Tuning a minibinder against a Clostridium ATP cone protein

The starting design is a 90-residue helical minibinder that lays its second and third helices against an ATP cone domain-containing protein from an unclassified Clostridium. The target sequence may be just one domain of that protein. All structures and outcomes described here come from computation, and none has been measured in the laboratory.

Target: MVIIKKDGRLENFNIDKLITSIKNTFSDCNELLNQSDINYIRNTFNSKLTNFIRRNPDRQISSLEIKMFLFESLRECGFNDIAKKYILF

Starting design: DEEVEELRRRIRKLVKKIRKAVKKILRLSGSKRIRRLIRRLLRLIERKVRRRREEKDAEALEALIDLLERYFRFLKIIFSAAREEERERR

On the binder's second helix, L41 and L44 rest against the target's L64 and E65, while K48, R51 and R52 pair with the target's acidic E65 and D58. The third helix brings L67, Y71, F74 and I77 to a largely hydrophobic surface made of the target's F52, M68, F71 and I87. Alongside, binder D66, R70 and E84 form salt bridges with target R55, E72 and K84. Each mutation below is made in the binder and judged against the baseline, the best design up to that point.

1. What does R51→N, a swap from charged to neutral on the second helix, do? The mutant ranks about the same. The arginine forms a salt bridge with the target's loop residue D58, whereas asparagine finds no lasting partner. Binder R52 also pairs with D58 in the baseline, which may make this bridge dispensable. The mutation is not kept.

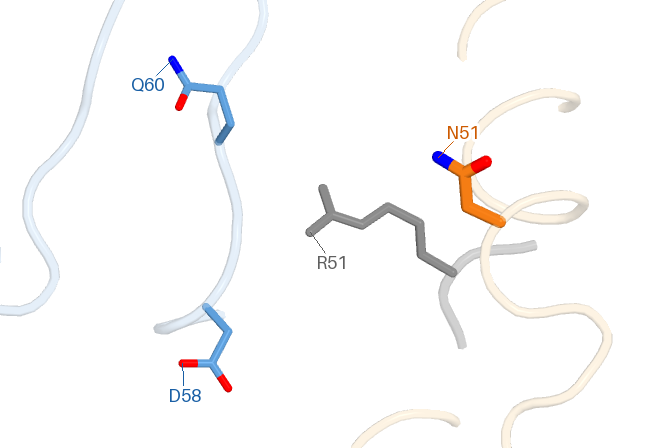
Binder R51→N beside target D58 and Q60, with the old side chain in gray, the new one in orange and target residues in blue. Each close-up shows one of several predicted models, with close polar atoms joined by dashes; a bond that most other predictions lack is treated as absent in the text.

2. How does the same substitution fare on the third helix, as R70→N? Here the design ranks worse. The arginine lies against target F69 and forms a salt bridge with target E72, despite sitting near the target's positive K48. The asparagine mutant cannot be placed with confidence, so its contacts are unknown. Arginine's length and charge probably outweigh the nearby repulsion, and R70 stays.

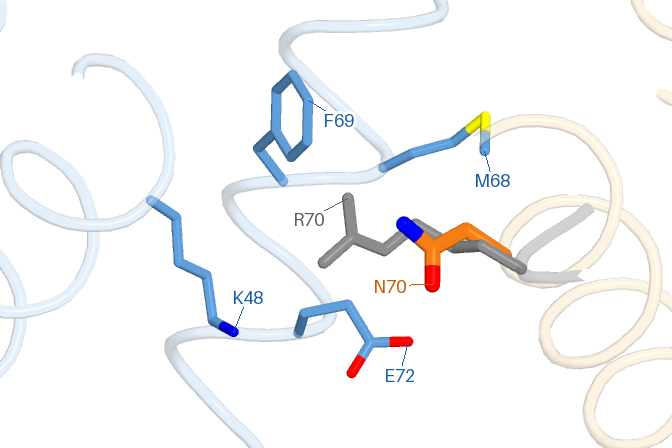
Binder R70→N with target K48, M68, F69 and E72.

3. What happens when F74→R replaces an aromatic ring with a charged chain? Predicted affinity is far lower. The phenylalanine nestles among the target's M68, F71 and I87, and with arginine there is no reliable model of the complex. A charge is costly to bury among such nonpolar groups, which is the likely trouble. The baseline keeps F74.

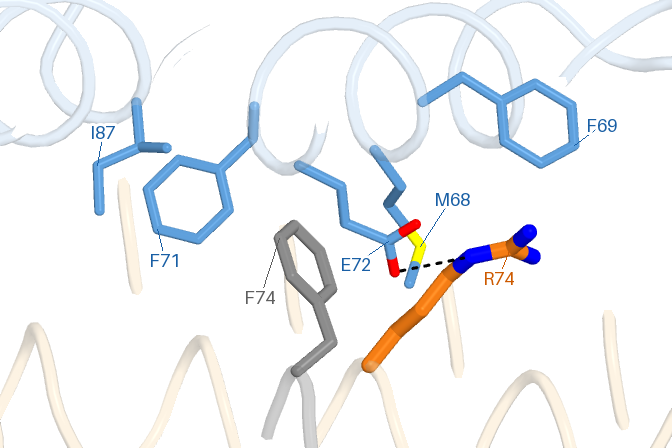
Binder F74→R with target M68, F69, F71, E72 and I87.

4. Does reversing a charge late in the third helix, with E85→K, make a difference? The ranking hardly moves. Neither glutamate nor lysine holds a steady contact with the target in this comparison, so the sign of the charge appears to matter little. The glutamate remains.

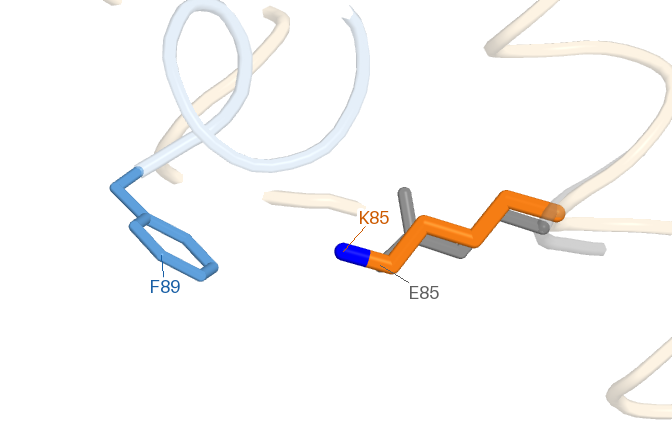
Binder E85→K near target F89.

5. What about E62→Q, which removes a charge but preserves shape? Predicted affinity is essentially unchanged. Both side chains only graze the target's R55. An acid near an arginine can look useful, but this pair forms no salt bridge, so there is presumably little to lose. The baseline stands.

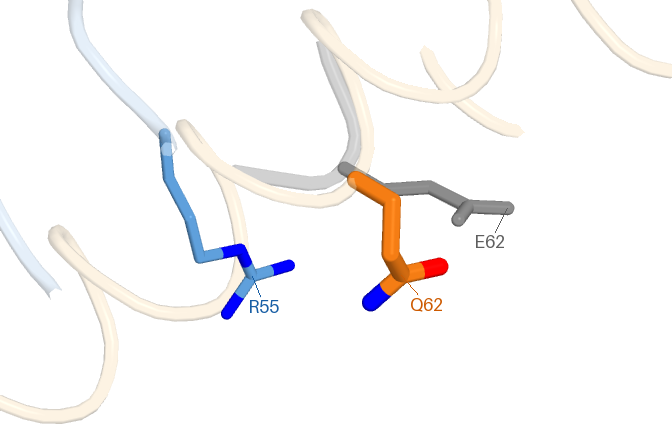
Binder E62→Q near target R55.

6. Does it matter which base the second helix carries, as tested by K48→R? The mutant ranks better. The binder's lysine pairs with target E65 alone. Arginine keeps that salt bridge, adds one to target D58 and donates a hydrogen bond to the backbone of target Q60. Its broad guanidinium group can address several acceptors at once, which may explain the edge over lysine, though it does not show that those bonds are required. This mutant becomes the baseline.

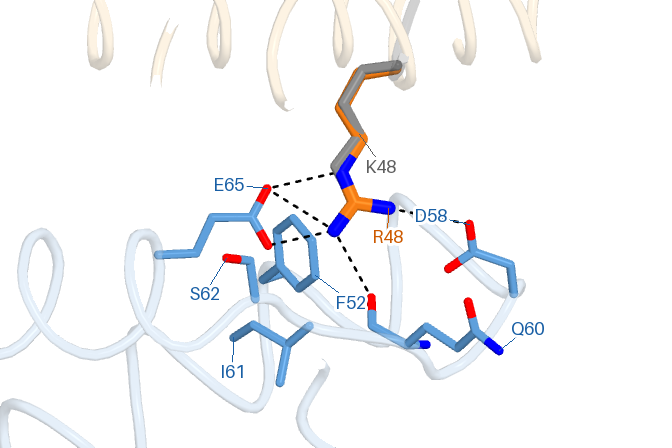
Binder K48→R with target D58, Q60, E65 and their neighbors.

7. How does L41→F, a larger hydrophobic residue on the second helix, compare? It comes out roughly level. The ring leans on target L64 just as the leucine does. Elsewhere, binder L37 loses touch with L64, and binder R40 loses its hydrogen bond to target S63. The extra bulk seems to be accommodated without benefit, so L41 is retained.

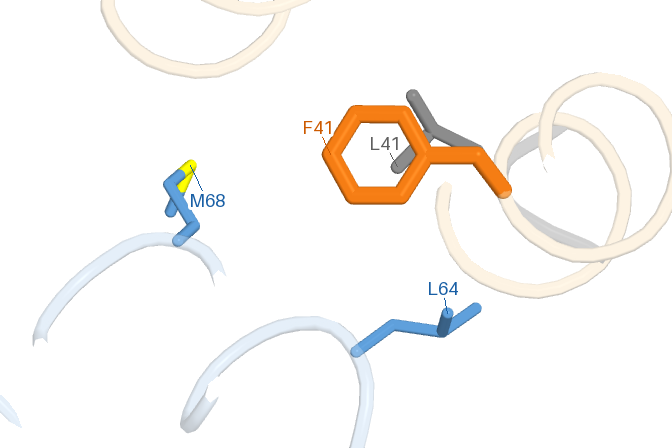
Binder L41→F with target L64 and M68.

8. What follows when I77→D puts an acid in place of a hydrophobic residue on the third helix? Predicted affinity is higher. The isoleucine touches target F71 and I87. Aspartate gives up I87 but stays against F71 and gains a salt bridge to target R75, while binder L37 slips away from target L64. The position apparently lies where the hydrophobic patch meets a positive rim, so a charge can find a partner. The baseline now carries K48→R/I77→D.

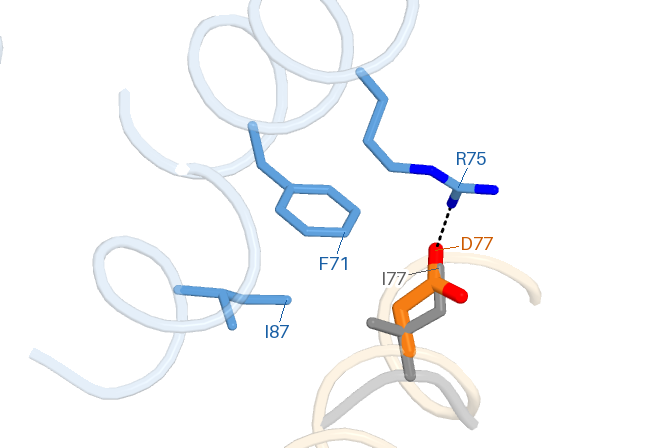
Binder I77→D with target F71, R75 and I87.

9. What is the effect of L67→S, which makes a third-helix side chain small and polar? There is no clear change in rank. Leucine sits against target F52, while serine merely brushes the target's F52, N56 and R59. Binder E88 gains a salt bridge to target K84, but binder R52, F74 and I78 lose their respective contacts with target N56, K67 and I87. These shifts do not readily explain the tie, though the leucine seems not to be essential. The mutation is set aside.

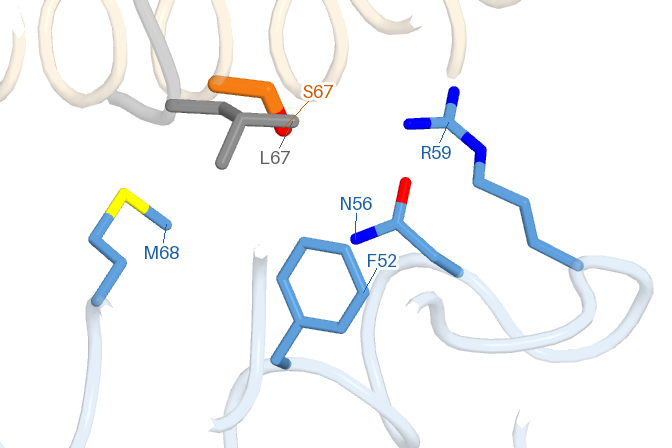
Binder L67→S with target F52, N56, R59 and M68.

10. Does shortening an acid, with E85→D, change anything? The mutant and the baseline rank alike. In the current baseline, the glutamate rests on target L88. Aspartate keeps that contact and adds a salt bridge to target K85. An ion pair at the edge of an interface competes with water, which could be why it brings no evident gain. E85 is left as it is.

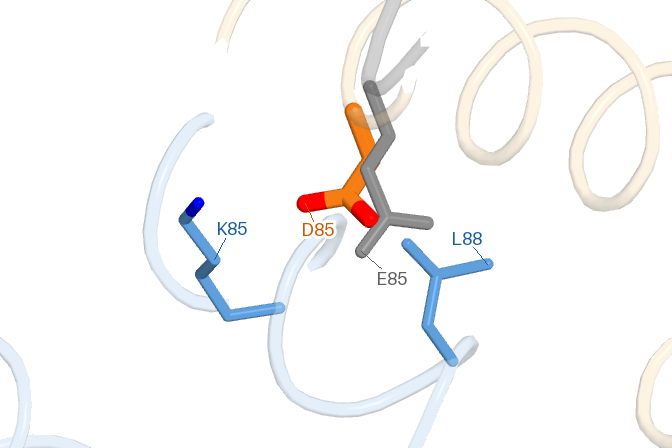
Binder E85→D with target K85 and L88.

11. What comes of adding a little bulk to the third helix with A82→V? Predicted affinity stays about where it is. Valine, like alanine, only skims target L88. Binder I34 and L37 pick up contacts with target L88 and I87, while binder L41 and F74 lose theirs with target L64 and K67. The packing seems to be redistributed without improving, and the alanine stays.

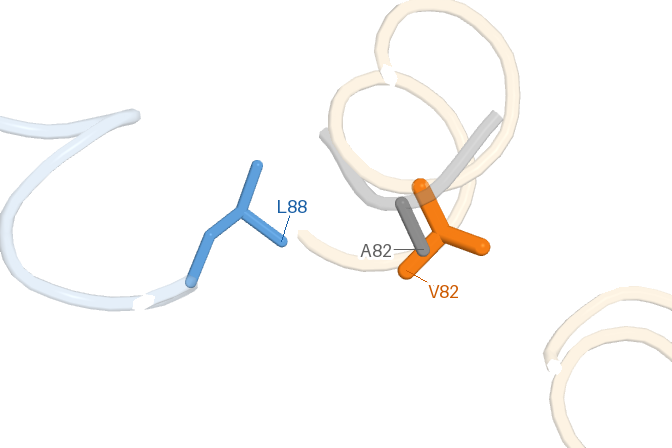
Binder A82→V near target L88.

12. What if R48→G removes that side chain altogether? The design ranks about the same. Glycine loses the arginine's bonds to target D58, E65 and Q60, and binder R52 also lets go of target N56 and D58. Binder Y71 gains a hydrogen bond to target R59, but the contacts do not account for so mild a result. Although arginine outranks lysine here, its network is evidently not indispensable in the model. R48 remains in the baseline.

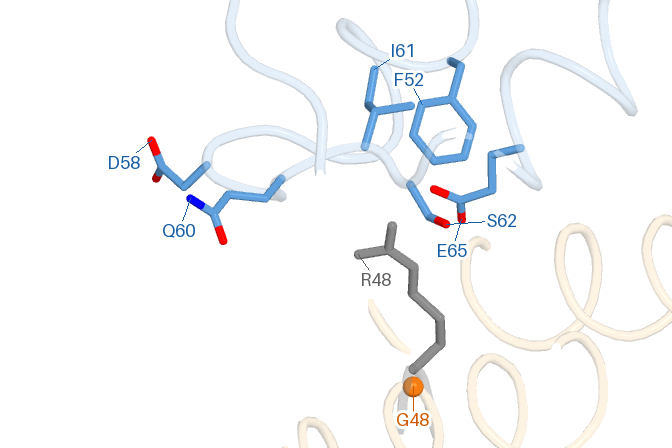
Binder R48→G with target D58, Q60, E65 and their neighbors.

13. How does the design respond to R51→A, a trim to a single methyl group? Its rank is much as before. In this baseline the arginine only just reaches target D58, and alanine makes no persistent contact. Together with the asparagine mutant, this suggests that position 51 contributes little. The change is not adopted.

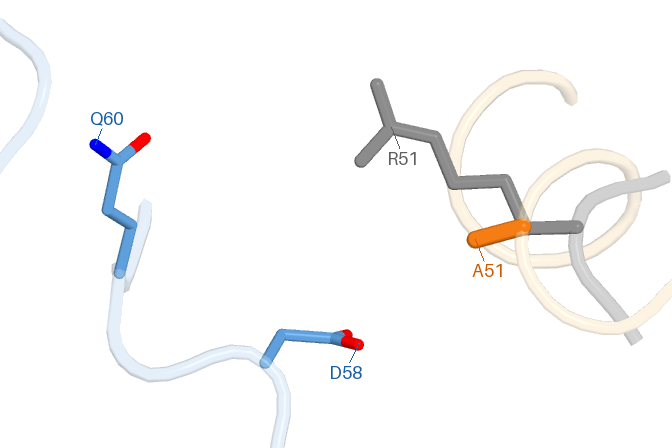
Binder R51→A near target D58 and Q60.

14. What does a hydroxyl group do when A63→S adds one to the third helix? Predicted affinity shows no real shift. Serine keeps the alanine's contact with target R55 and also hydrogen-bonds to that residue's backbone. The new bond may simply replace one that the hydroxyl would make with water. The baseline keeps its alanine.

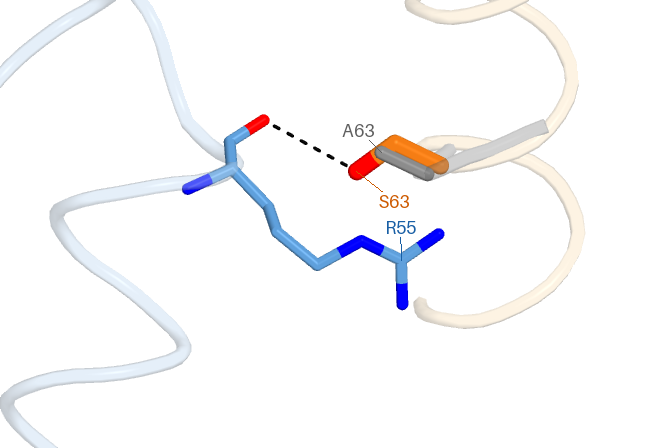
Binder A63→S with target R55.

15. How does L44→F, another enlargement on the second helix, turn out? The mutant ranks far worse. Leucine fits against the target's S62, L64 and E65, but phenylalanine misses L64. The losses spread: binder R48 parts from target D58, binder R52 from target N56, and binder A63 from target R55. The ring is probably too large for this spot and disturbs how the helices sit. L44 stays.

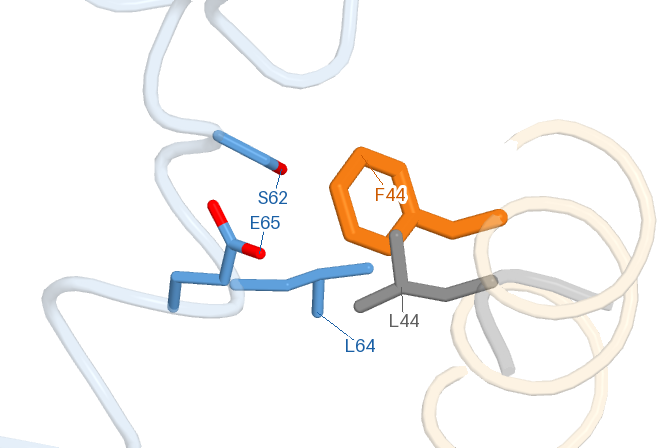
Binder L44→F with target S62, L64 and E65.

16. What happens if D77→L makes that position hydrophobic again? Predicted affinity is lower. Leucine touches target F71 and R75 but cannot form the aspartate's salt bridge. Elsewhere, binder I34 gains contact with target L88, and binder F74 loses target K67. With both isoleucine and leucine ranking below aspartate, the charge pairing with R75 is the likeliest source of the advantage. D77 is retained.

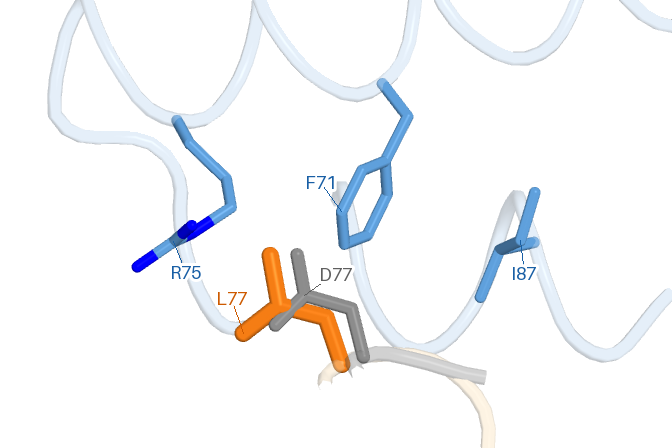
Binder D77→L with target F71, R75 and I87.

17. What does Y71→M, trading a ring for a flexible chain, do on the third helix? The two designs rank similarly. Tyrosine hydrogen-bonds to target E65 and lies on target M68, while methionine presses against both without the bond. Binder R48 also loses its bond to the backbone of target Q60, and binder R52 its bridge to target D58. Covering this surface may matter more than supplying a hydroxyl. The tyrosine is kept.

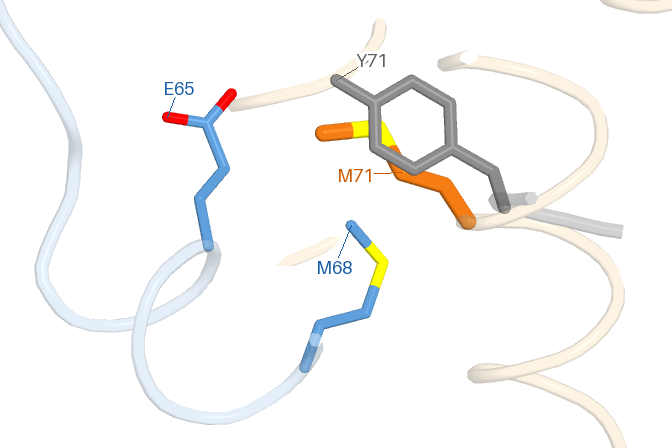
Binder Y71→M with target E65 and M68.

18. Does lengthening an acid, with D66→E, alter the result? No appreciable difference emerges in the ranking. Either residue forms a salt bridge with target R55, whose long, flexible side chain can presumably adjust to both. Since both carry the same charge, the comparison says nothing about whether that charge is needed. D66 remains.

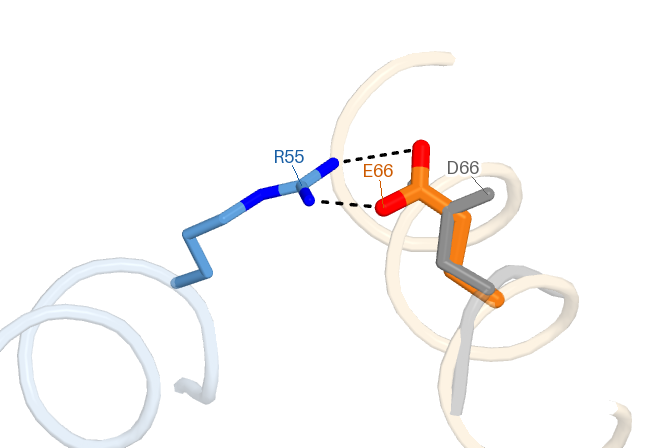
Binder D66→E with target R55.

19. How does an aromatic residue compare when introduced by L67→F? Predicted affinity is about equal to the baseline's. Phenylalanine keeps the contact with target F52 and extends to target R55 and N56. Binder R51 regains its bridge to target D58, while binder F74 loses target K67. Serine, leucine and phenylalanine all rank alike, so this position appears tolerant of size and polarity. The mutation is not carried forward.

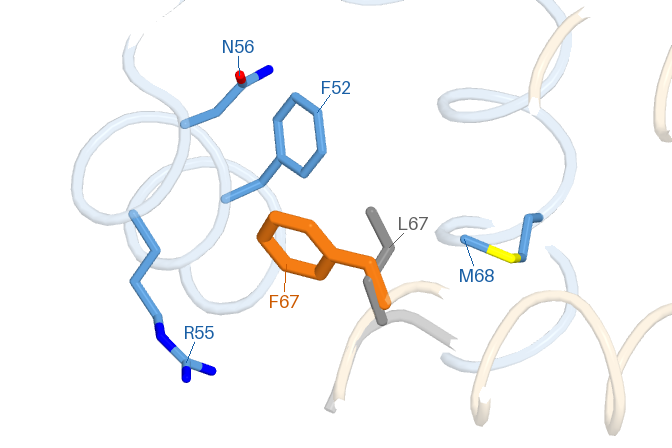
Binder L67→F with target F52, R55, N56 and M68.

The best design overall is K48→R/I77→D. It ranks far better than the starting design, and its interface is predicted with confidence.

Final design: DEEVEELRRRIRKLVKKIRKAVKKILRLSGSKRIRRLIRRLLRLIERRVRRRREEKDAEALEALIDLLERYFRFLKDIFSAAREEERERR

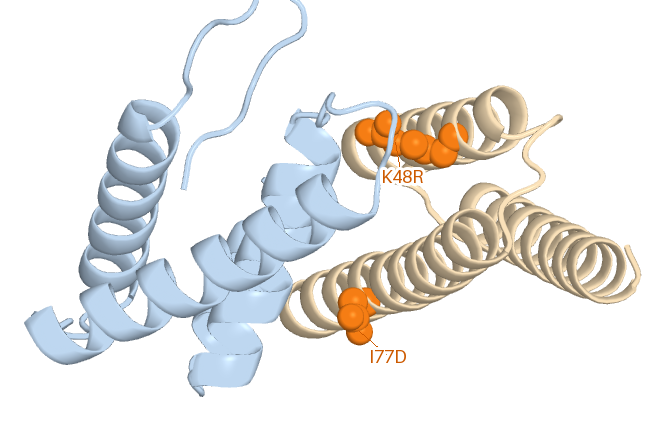
The final complex, with the target in pale blue, the binder in pale orange and the side chains that differ from the start as orange spheres.

What does this target want from a binder? The predictions favor well-fitted hydrophobic residues with complementary charges around them. Binder position 74 is best left as phenylalanine against target M68, F71 and I87, and position 44 as leucine against target S62, L64 and E65. Among the charges, the models favor arginine at binder position 70, reaching target E72, and aspartate at 77, facing target R75. At position 48, near the target's D58 and E65, they prefer arginine to lysine, although the tie with glycine makes this a less certain requirement.

The substitutions to avoid, by these predictions, are a positive charge at binder position 74, a bulky ring at 44, a short neutral residue at 70 and an aliphatic one at 77. Binder positions 41, 51, 62, 63, 66, 67, 71, 82 and 85 accept the alternatives tried with little effect. Even an added hydrogen bond or salt bridge can leave predicted affinity unchanged, so a new contact is not by itself a reason to keep a mutation.